The starting design is a nanobody modelled against a lysozyme from Gammaproteobacteria, with its three binding loops laid across a largely helical surface. All structures and binding effects described here are computed, and none has been measured.

The target sequence is: IERKKYSDEEIAQRWVNDIKVAEKCVNDWANGKNLPQGAFEAAVSITFNVGCSKLKYSTLFKHAKNGDIQAMCDQFPRWKYANGKVLRGLEIRRQKERELCLADLHKS

The starting nanobody sequence is: QVQLQESGGGLVQPGGSLRLSCAASGTGFRRLFLGWYRQAPGKERELVASILFLDTTNYAESVEGRFTISRDNVKNTLYLQMNSLKPEDTAMYYCRDPVRDSWGQGTQVTVSS

Structure prediction before any mutation:
């Protein structure tokens, strides 16, 4: 078991690197640069959480590529399983991501 | 170009409170990972608090329980509420977007009798 200690800056840099990987995935596979801000941020969030390989051919990304943002956002609750079981933590996270995804569609 | 501008620093007595603000503007701004950093004279810059998408927050041990990071996504403004301030909190405080590698200019916080 390694005992390497990481500074707060090193830990933050690892998160930044992983966020950039997720961001690139959303841009490459989900038309991220043309998504509304909340939809883009939600897509990066779920990609960061579950990985690009699982999402790049998903219905969620297909809707994003087609510009159907409501349908894209409605896909988030489908991503609540680990090992065949619904995880409450994932279910809660997906609901928050759906809310974020929709936030810029209903500006007042 | 993402632009970040801090405000709210000042001189305060030990035990006092301050609220720092960071206004974000410019093209390319994304609310993915934002943080407050500080640098005291003669010390390295350190991460104080961060907030990720979905409002997941993290704090340095030295400020946990005393500082609260938050944001207003409508105003694109990041906040740091600092309570129970101590002389060792004296530093220049910076807002940062590390995904875009953007820094603010800083706001001075001085905790002194």

Residues are numbered sequentially along each chain, without an antibody numbering scheme. In the binder's CDR1, Leu32 and Phe33 cover a hydrophobic patch that includes target Trp15, Val16, Ile19 and Val44, while Arg31 forms salt bridges with target Glu41 and Asp104. In CDR2, Phe53 rests against target Ile19, Ser45 and Phe48, and Leu54 lies along target Arg93, Lys96 and Glu97. From CDR3, Val99 meets target Ile19 and Arg100 pairs with target Glu23.

Each variant is built on the working design, the best so far, and compared with it. All substitutions are in the binder.

What does Arg96Ile do in CDR3?

Prediction: The variant ranks about the same and is not kept. Neither arginine nor isoleucine makes steady contact with the target here, which may explain why removing the charge matters so little.

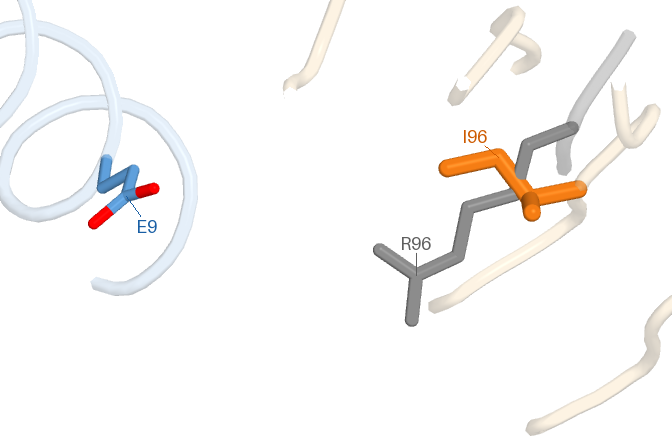
Arg96Ile is shown with target Glu9, with the old side chain in gray, the new one in orange and the target's residues in blue. Only one of the repeated predictions is pictured each time, with dashes for its possible hydrogen bonds; the discussion ignores those that don't recur across predictions.

How does Leu32Pro/Leu54Val/Thr56Gly fare across CDR1 and CDR2?

Prediction: It ranks lower. Pro32 keeps Leu32's contact with target Ile19 but loses Glu41 and Val44, and neighbouring Arg31 loses its salt bridge to target Glu41. The shorter Val54 no longer reaches target Arg93, while position 56 stays clear of the target. Reduced coverage is a plausible cause, though the substitutions cannot be judged separately.

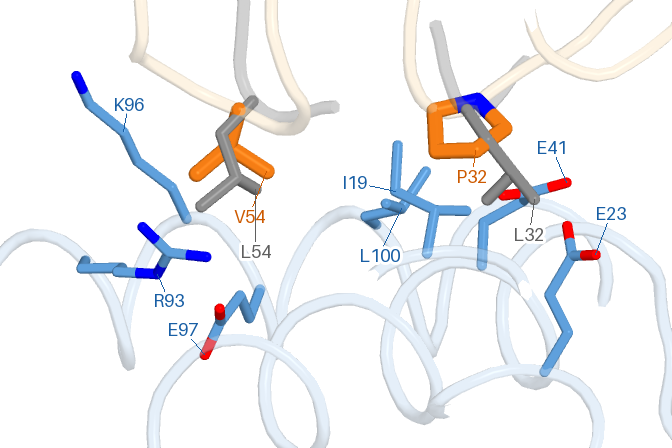
Leu32Pro and Leu54Val are shown with target Ile19, Glu41, Arg93, Lys96 and Glu97.

What follows from Arg30Leu/Leu52Val/Arg96Lys, which alters every loop?

Prediction: The variant is inferior by the score. Leu30 keeps the contact with target Phe40 and adds Glu41, Val52 still meets target Trp15, and Lys96 of the binder makes no steady contact. Elsewhere, binder Asp55 gains a salt bridge, but Leu32 leaves target Ile19 and Pro98 leaves target Val16. That loss of hydrophobic packing may outweigh the gains.

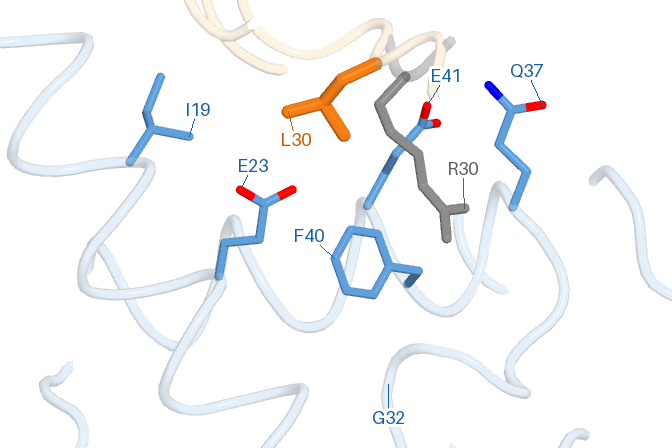
Arg30Leu is shown with target Gln37, Phe40 and Glu41.

What happens with Leu52Val/Phe53Tyr/Val99Ala?

Prediction: Binding is predicted to be far weaker, and the nanobody cannot be placed reliably on the target. The original side chains touched target Trp15, Ile19, Ser45 and Phe48. Shrinking positions 52 and 99 while adding a hydroxyl at 53 may disturb this mostly nonpolar surface too much, but there are no dependable new contacts to check.

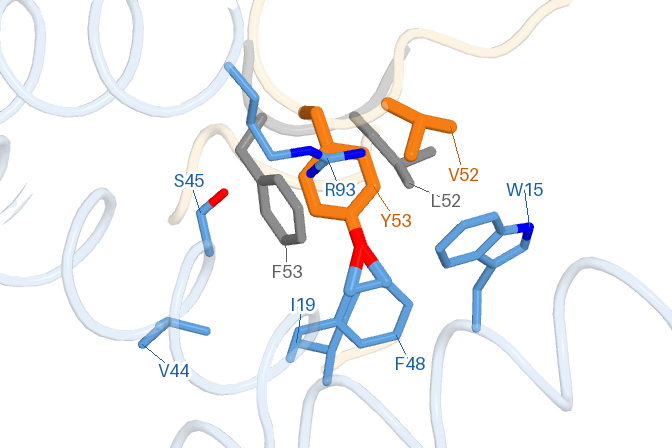
Leu52Val and Phe53Tyr are shown with target Trp15, Ile19, Ser45 and Phe48.

Where does Phe29Leu/Ser50Asp/Arg96Ser rank?

Prediction: It ranks far lower. The backbone hydrogen bond from binder position 29 to target Gln37 disappears. Ser50 only grazed target Trp15, Asp50 only grazes target Ala12, and position 96 remains out of contact. These small differences do not explain so large a drop, although a charge beside the hydrophobic patch or a reshaped CDR1 could contribute.

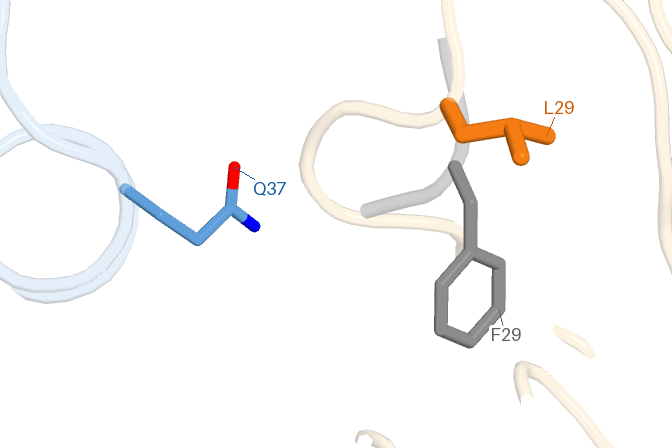
Phe29Leu is shown with target Gln37.

How does the design respond to Arg31Asn/Leu54Thr/Arg100Ile?

Prediction: This variant is far inferior by the score, with no trustworthy binding pose. It removes the arginines that paired with target Glu41, Asp104 and Glu23, and puts a smaller, more polar residue where Leu54 lay along target Arg93, Lys96 and Glu97. Changing these separate footholds together may leave too little to orient the binder.

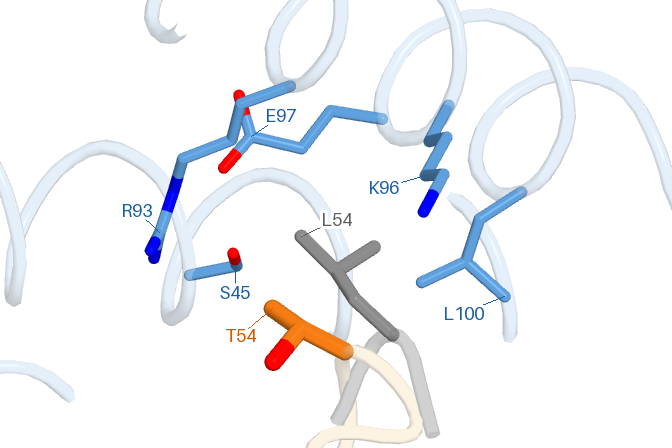
Leu54Thr is shown with target Arg93, Lys96 and Glu97, with the variant laid onto the earlier design's pose.

What is the effect of Val99Ala by itself?

Prediction: The nanobody is predicted to bind much more weakly. Valine packed against target Ile19, whereas alanine only brushes target Val16 and Lys20. Binder Arg100 also loses its salt bridge to target Glu23, and a new contact between Leu52 and target Ile19 does not compensate. The valine side chain seems both to fill space and to position its neighbour.

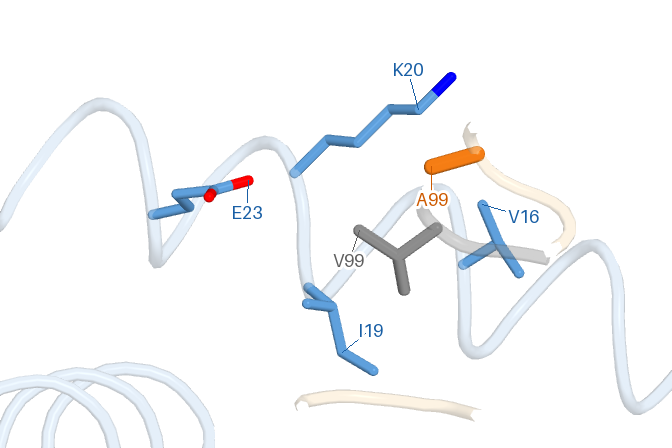
Val99Ala is shown with target Val16, Ile19, Lys20 and Glu23.

What comes of Phe33Glu/Val99Trp/Arg100Lys?

Prediction: The variant ranks far lower, and its placement is uncertain. Phe33 covered target Ala12, Trp15, Val16 and Ile19, where a glutamate would probably pay heavily for leaving water. Tryptophan may also crowd the space Val99 occupied, and lysine may pair differently with target Glu23. Any of these could be responsible.

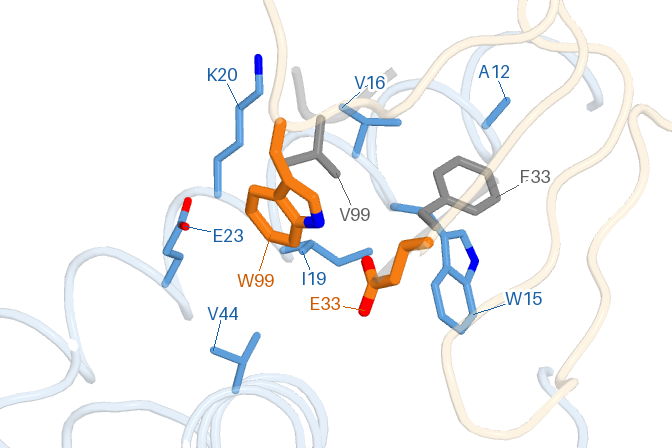
Phe33Glu and Val99Trp are shown with target Ala12, Trp15, Val16, Ile19 and Lys20.

How does Leu32Asn/Phe53Tyr/Arg96Asp compare?

Prediction: It is far inferior by the score. Asn32 retains leucine's contacts and adds a hydrogen bond to the backbone of target Glu41. Tyr53 leaves target Ile19, Ser45 and Phe48 to touch target Leu100 and hydrogen bond to the backbone of target Lys96. Binder Asp96 makes no steady contact. New hydrogen bonds apparently need not repay the loss of nonpolar packing.

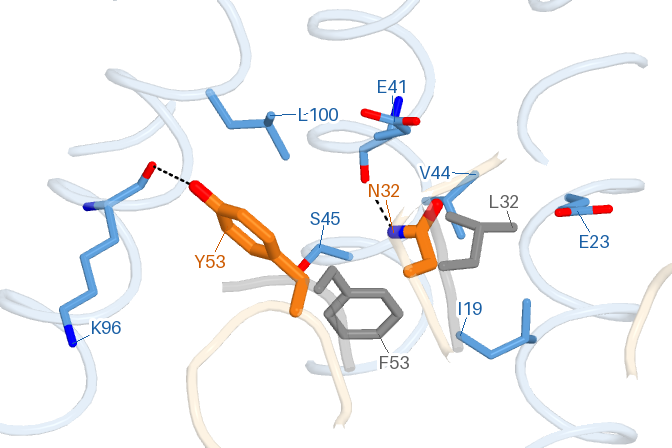
Leu32Asn and Phe53Tyr are shown with target Ile19, Glu41, Val44, Lys96 and Leu100.

What does Asn58Asp do in CDR2?

Prediction: The score is essentially unchanged, and the working design stays as it is. Asp58 gives up asparagine's contact with target Trp15, while binder Arg31 and Leu32 pick up target Gln37 and Phe40, respectively. The lost contact may be minor, or the gains may offset it.

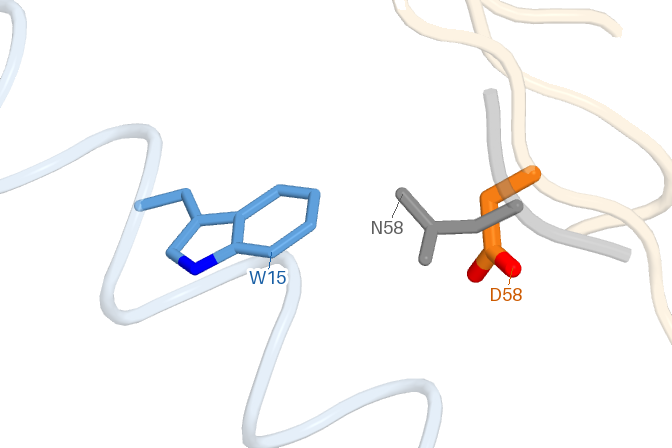
Asn58Asp is shown with target Trp15.

What happens with Arg30Val/Arg31Asn/Phe53Trp?

Prediction: Much weaker binding is predicted, and the pose shifts. Val30 touches target Glu41 instead of Phe40, and Asn31 keeps none of arginine's interactions. Trp53 retains target Ser45 but trades Ile19 and Phe48 for Glu97 and Leu100, while binder Leu54 loses target Arg93 and Glu97. The larger ring may fit poorly, though the CDR1 substitutions could also drive the movement.

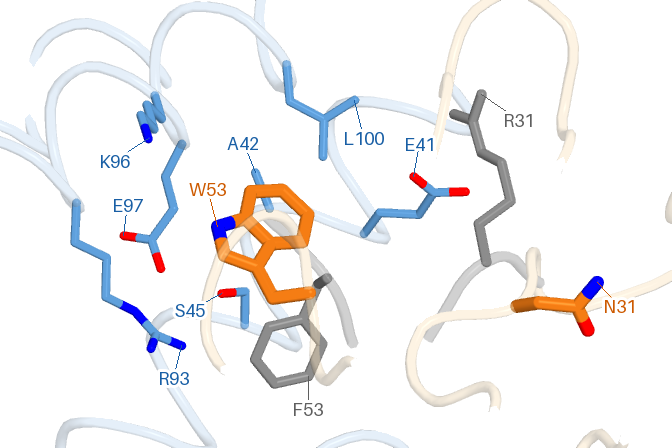
Arg31Asn and Phe53Trp are shown with target Glu41, Ser45, Glu97 and Leu100.

What is the effect of Thr56Glu in CDR2?

Prediction: The variant ranks higher and becomes the working design. Threonine had no steady partner, whereas glutamate forms a salt bridge with target Arg93. Its length and negative charge appear to suit this basic residue at the rim of the site, and no other substitution shares the credit.

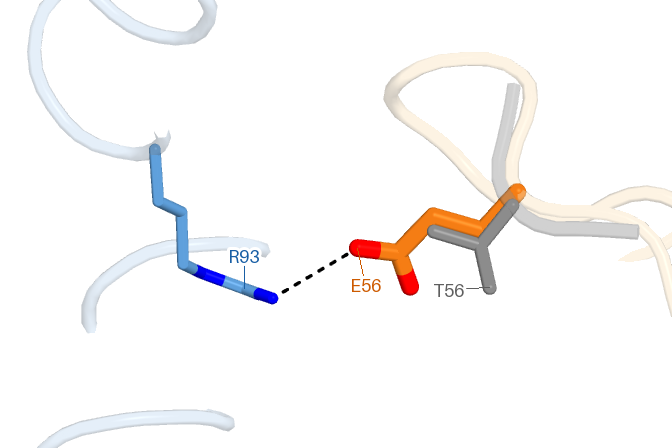
Thr56Glu is shown with target Arg93.

With Glu56 in place, how does Leu32Met/Phe53Gln/Arg100Asn fare?

Prediction: It ranks far lower. Met32 keeps leucine's contacts and adds target Phe40, but Gln53 only skims target Glu41, Ser45 and Leu100. Asn100 loses the salt bridge to target Glu23, and binder Arg30 loses a hydrogen bond to target Gln37. The missing ring and the missing charge are the likeliest causes.

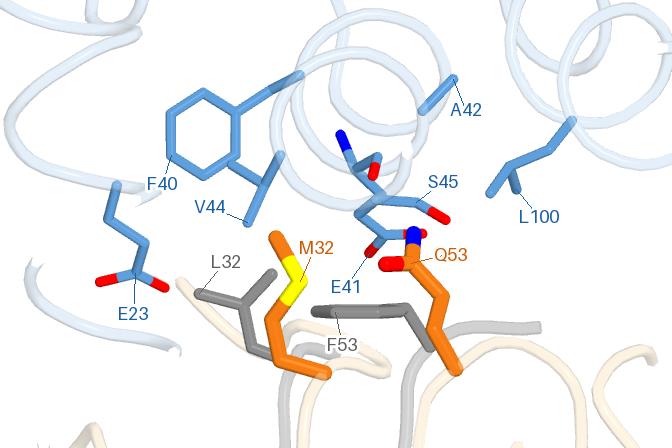
Leu32Met and Phe53Gln are shown with target Phe40, Glu41, Val44, Ser45 and Leu100.

What follows from Arg31His/Leu52Met/Pro98Leu?

Prediction: The variant is superior by the score, and all three substitutions are carried forward. His31 gives up arginine's salt bridges and only lightly touches target Gln37 and Glu41. Met52 reaches target Phe48 in place of Trp15, and Leu98 keeps proline's contact with target Val16. Binder Arg30 gains hydrogen bonds to the backbone of target Gly32 and Leu35, while Phe29 loses its own to target Gln37. Better nonpolar fit may contribute, and the salt bridges of Arg31 are dispensable in this combination.

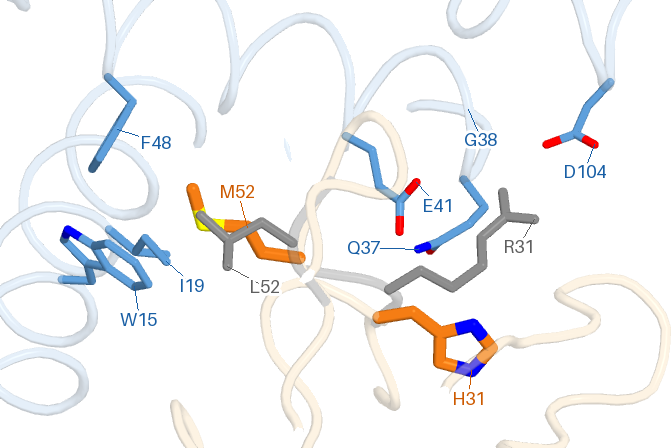
Arg31His and Leu52Met are shown with target Trp15, Gln37, Glu41, Phe48 and Asp104.

What does Phe33Leu do in CDR1?

Prediction: The variant ranks level with the working design and is not adopted. Leucine keeps target Trp15 and Ile19 but loses Ala12 and Val16, while binder Met52 gains contact with target Ile19. A smaller hydrophobic residue seems adequate here, perhaps because methionine helps cover the patch.

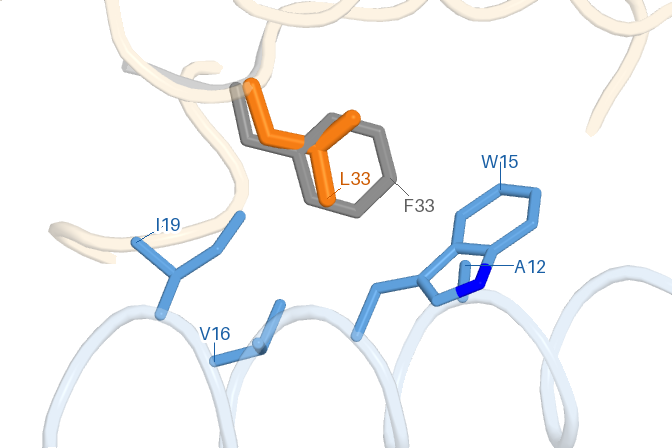
Phe33Leu is shown with target Ala12, Trp15, Val16 and Ile19.

How does Leu34Met/Leu54Ile/Thr57Ile compare?

Prediction: It is predicted to bind more tightly and becomes the working design. Ile54 keeps target Lys96 and Glu97 and exchanges Arg93 for the nonpolar Leu100. Positions 34 and 57 make no steady target contact before or after, so any effect is probably indirect. Binder Asp55 gains a salt bridge to target Lys96, Met52 reaches target Ile19, and the His31 backbone hydrogen bonds to target Glu41. Together these may outweigh the contacts lost between binder Arg30 and target Gly32, and between binder Leu32 and target Glu23.

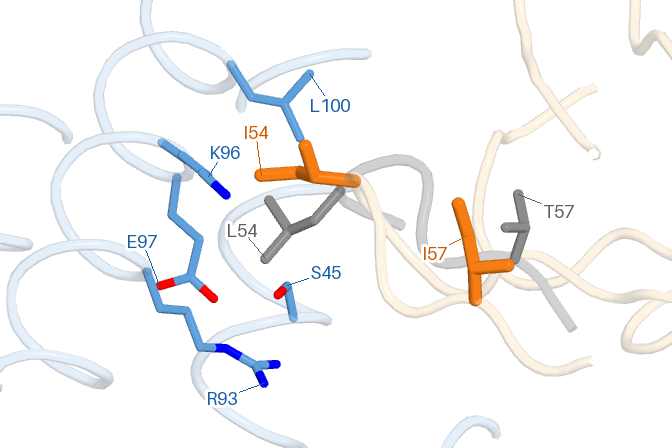
Leu54Ile and Thr57Ile are shown with target Arg93, Lys96, Glu97 and Leu100.

This last variant is the best overall, ranking far higher than the start with a confidently predicted interface. It carries Arg31His/Leu34Met/Leu52Met/Leu54Ile/Thr56Glu/Thr57Ile/Pro98Leu. In its model, framework Tyr37 and Leu47 also meet target Glu9 and Asp8, respectively, and binder Arg96 pairs with target Glu9.

The final sequence is: QVQLQESGGGLVQPGGSLRLSCAASGTGFRHLFMGWYRQAPGKERELVASIMFIDEINYAESVEGRFTISRDNVKNTLYLQMNSLKPEDTAMYYCRDLVRDSWGQGTQVTVSS

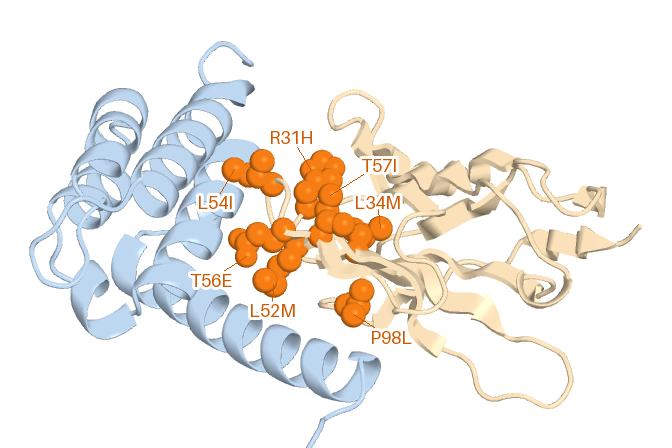
The whole final complex is shown with the target in pale blue, the binder in pale orange and the side chains that differ from the start as orange spheres.

For this target, the predictions favor nonpolar side chains over the patch formed by its Trp15, Val16, Ile19, Val44 and Phe48. Binder Leu32, Phe33, Met52, Phe53, Leu98 and Val99 supply that cover, and Ile54 extends it to target Leu100. Position 33 tolerates leucine once Met52 is present, whereas alanine at 99 is costly by itself. Phenylalanine is the safest choice at 53, since every variant with tyrosine, tryptophan or glutamine there ranks far lower, though always alongside other substitutions.

At the rim, the predictions favor complementary charges: binder Glu56 for target Arg93, Asp55 for target Lys96 and Arg100 for target Glu23. Only the benefit of Glu56 is shown in isolation, and position 31 can do without its arginine. What the predictions discourage is shrinking Val99, placing polar or charged groups on the hydrophobic patch, and trading its packing for extra hydrogen bonds.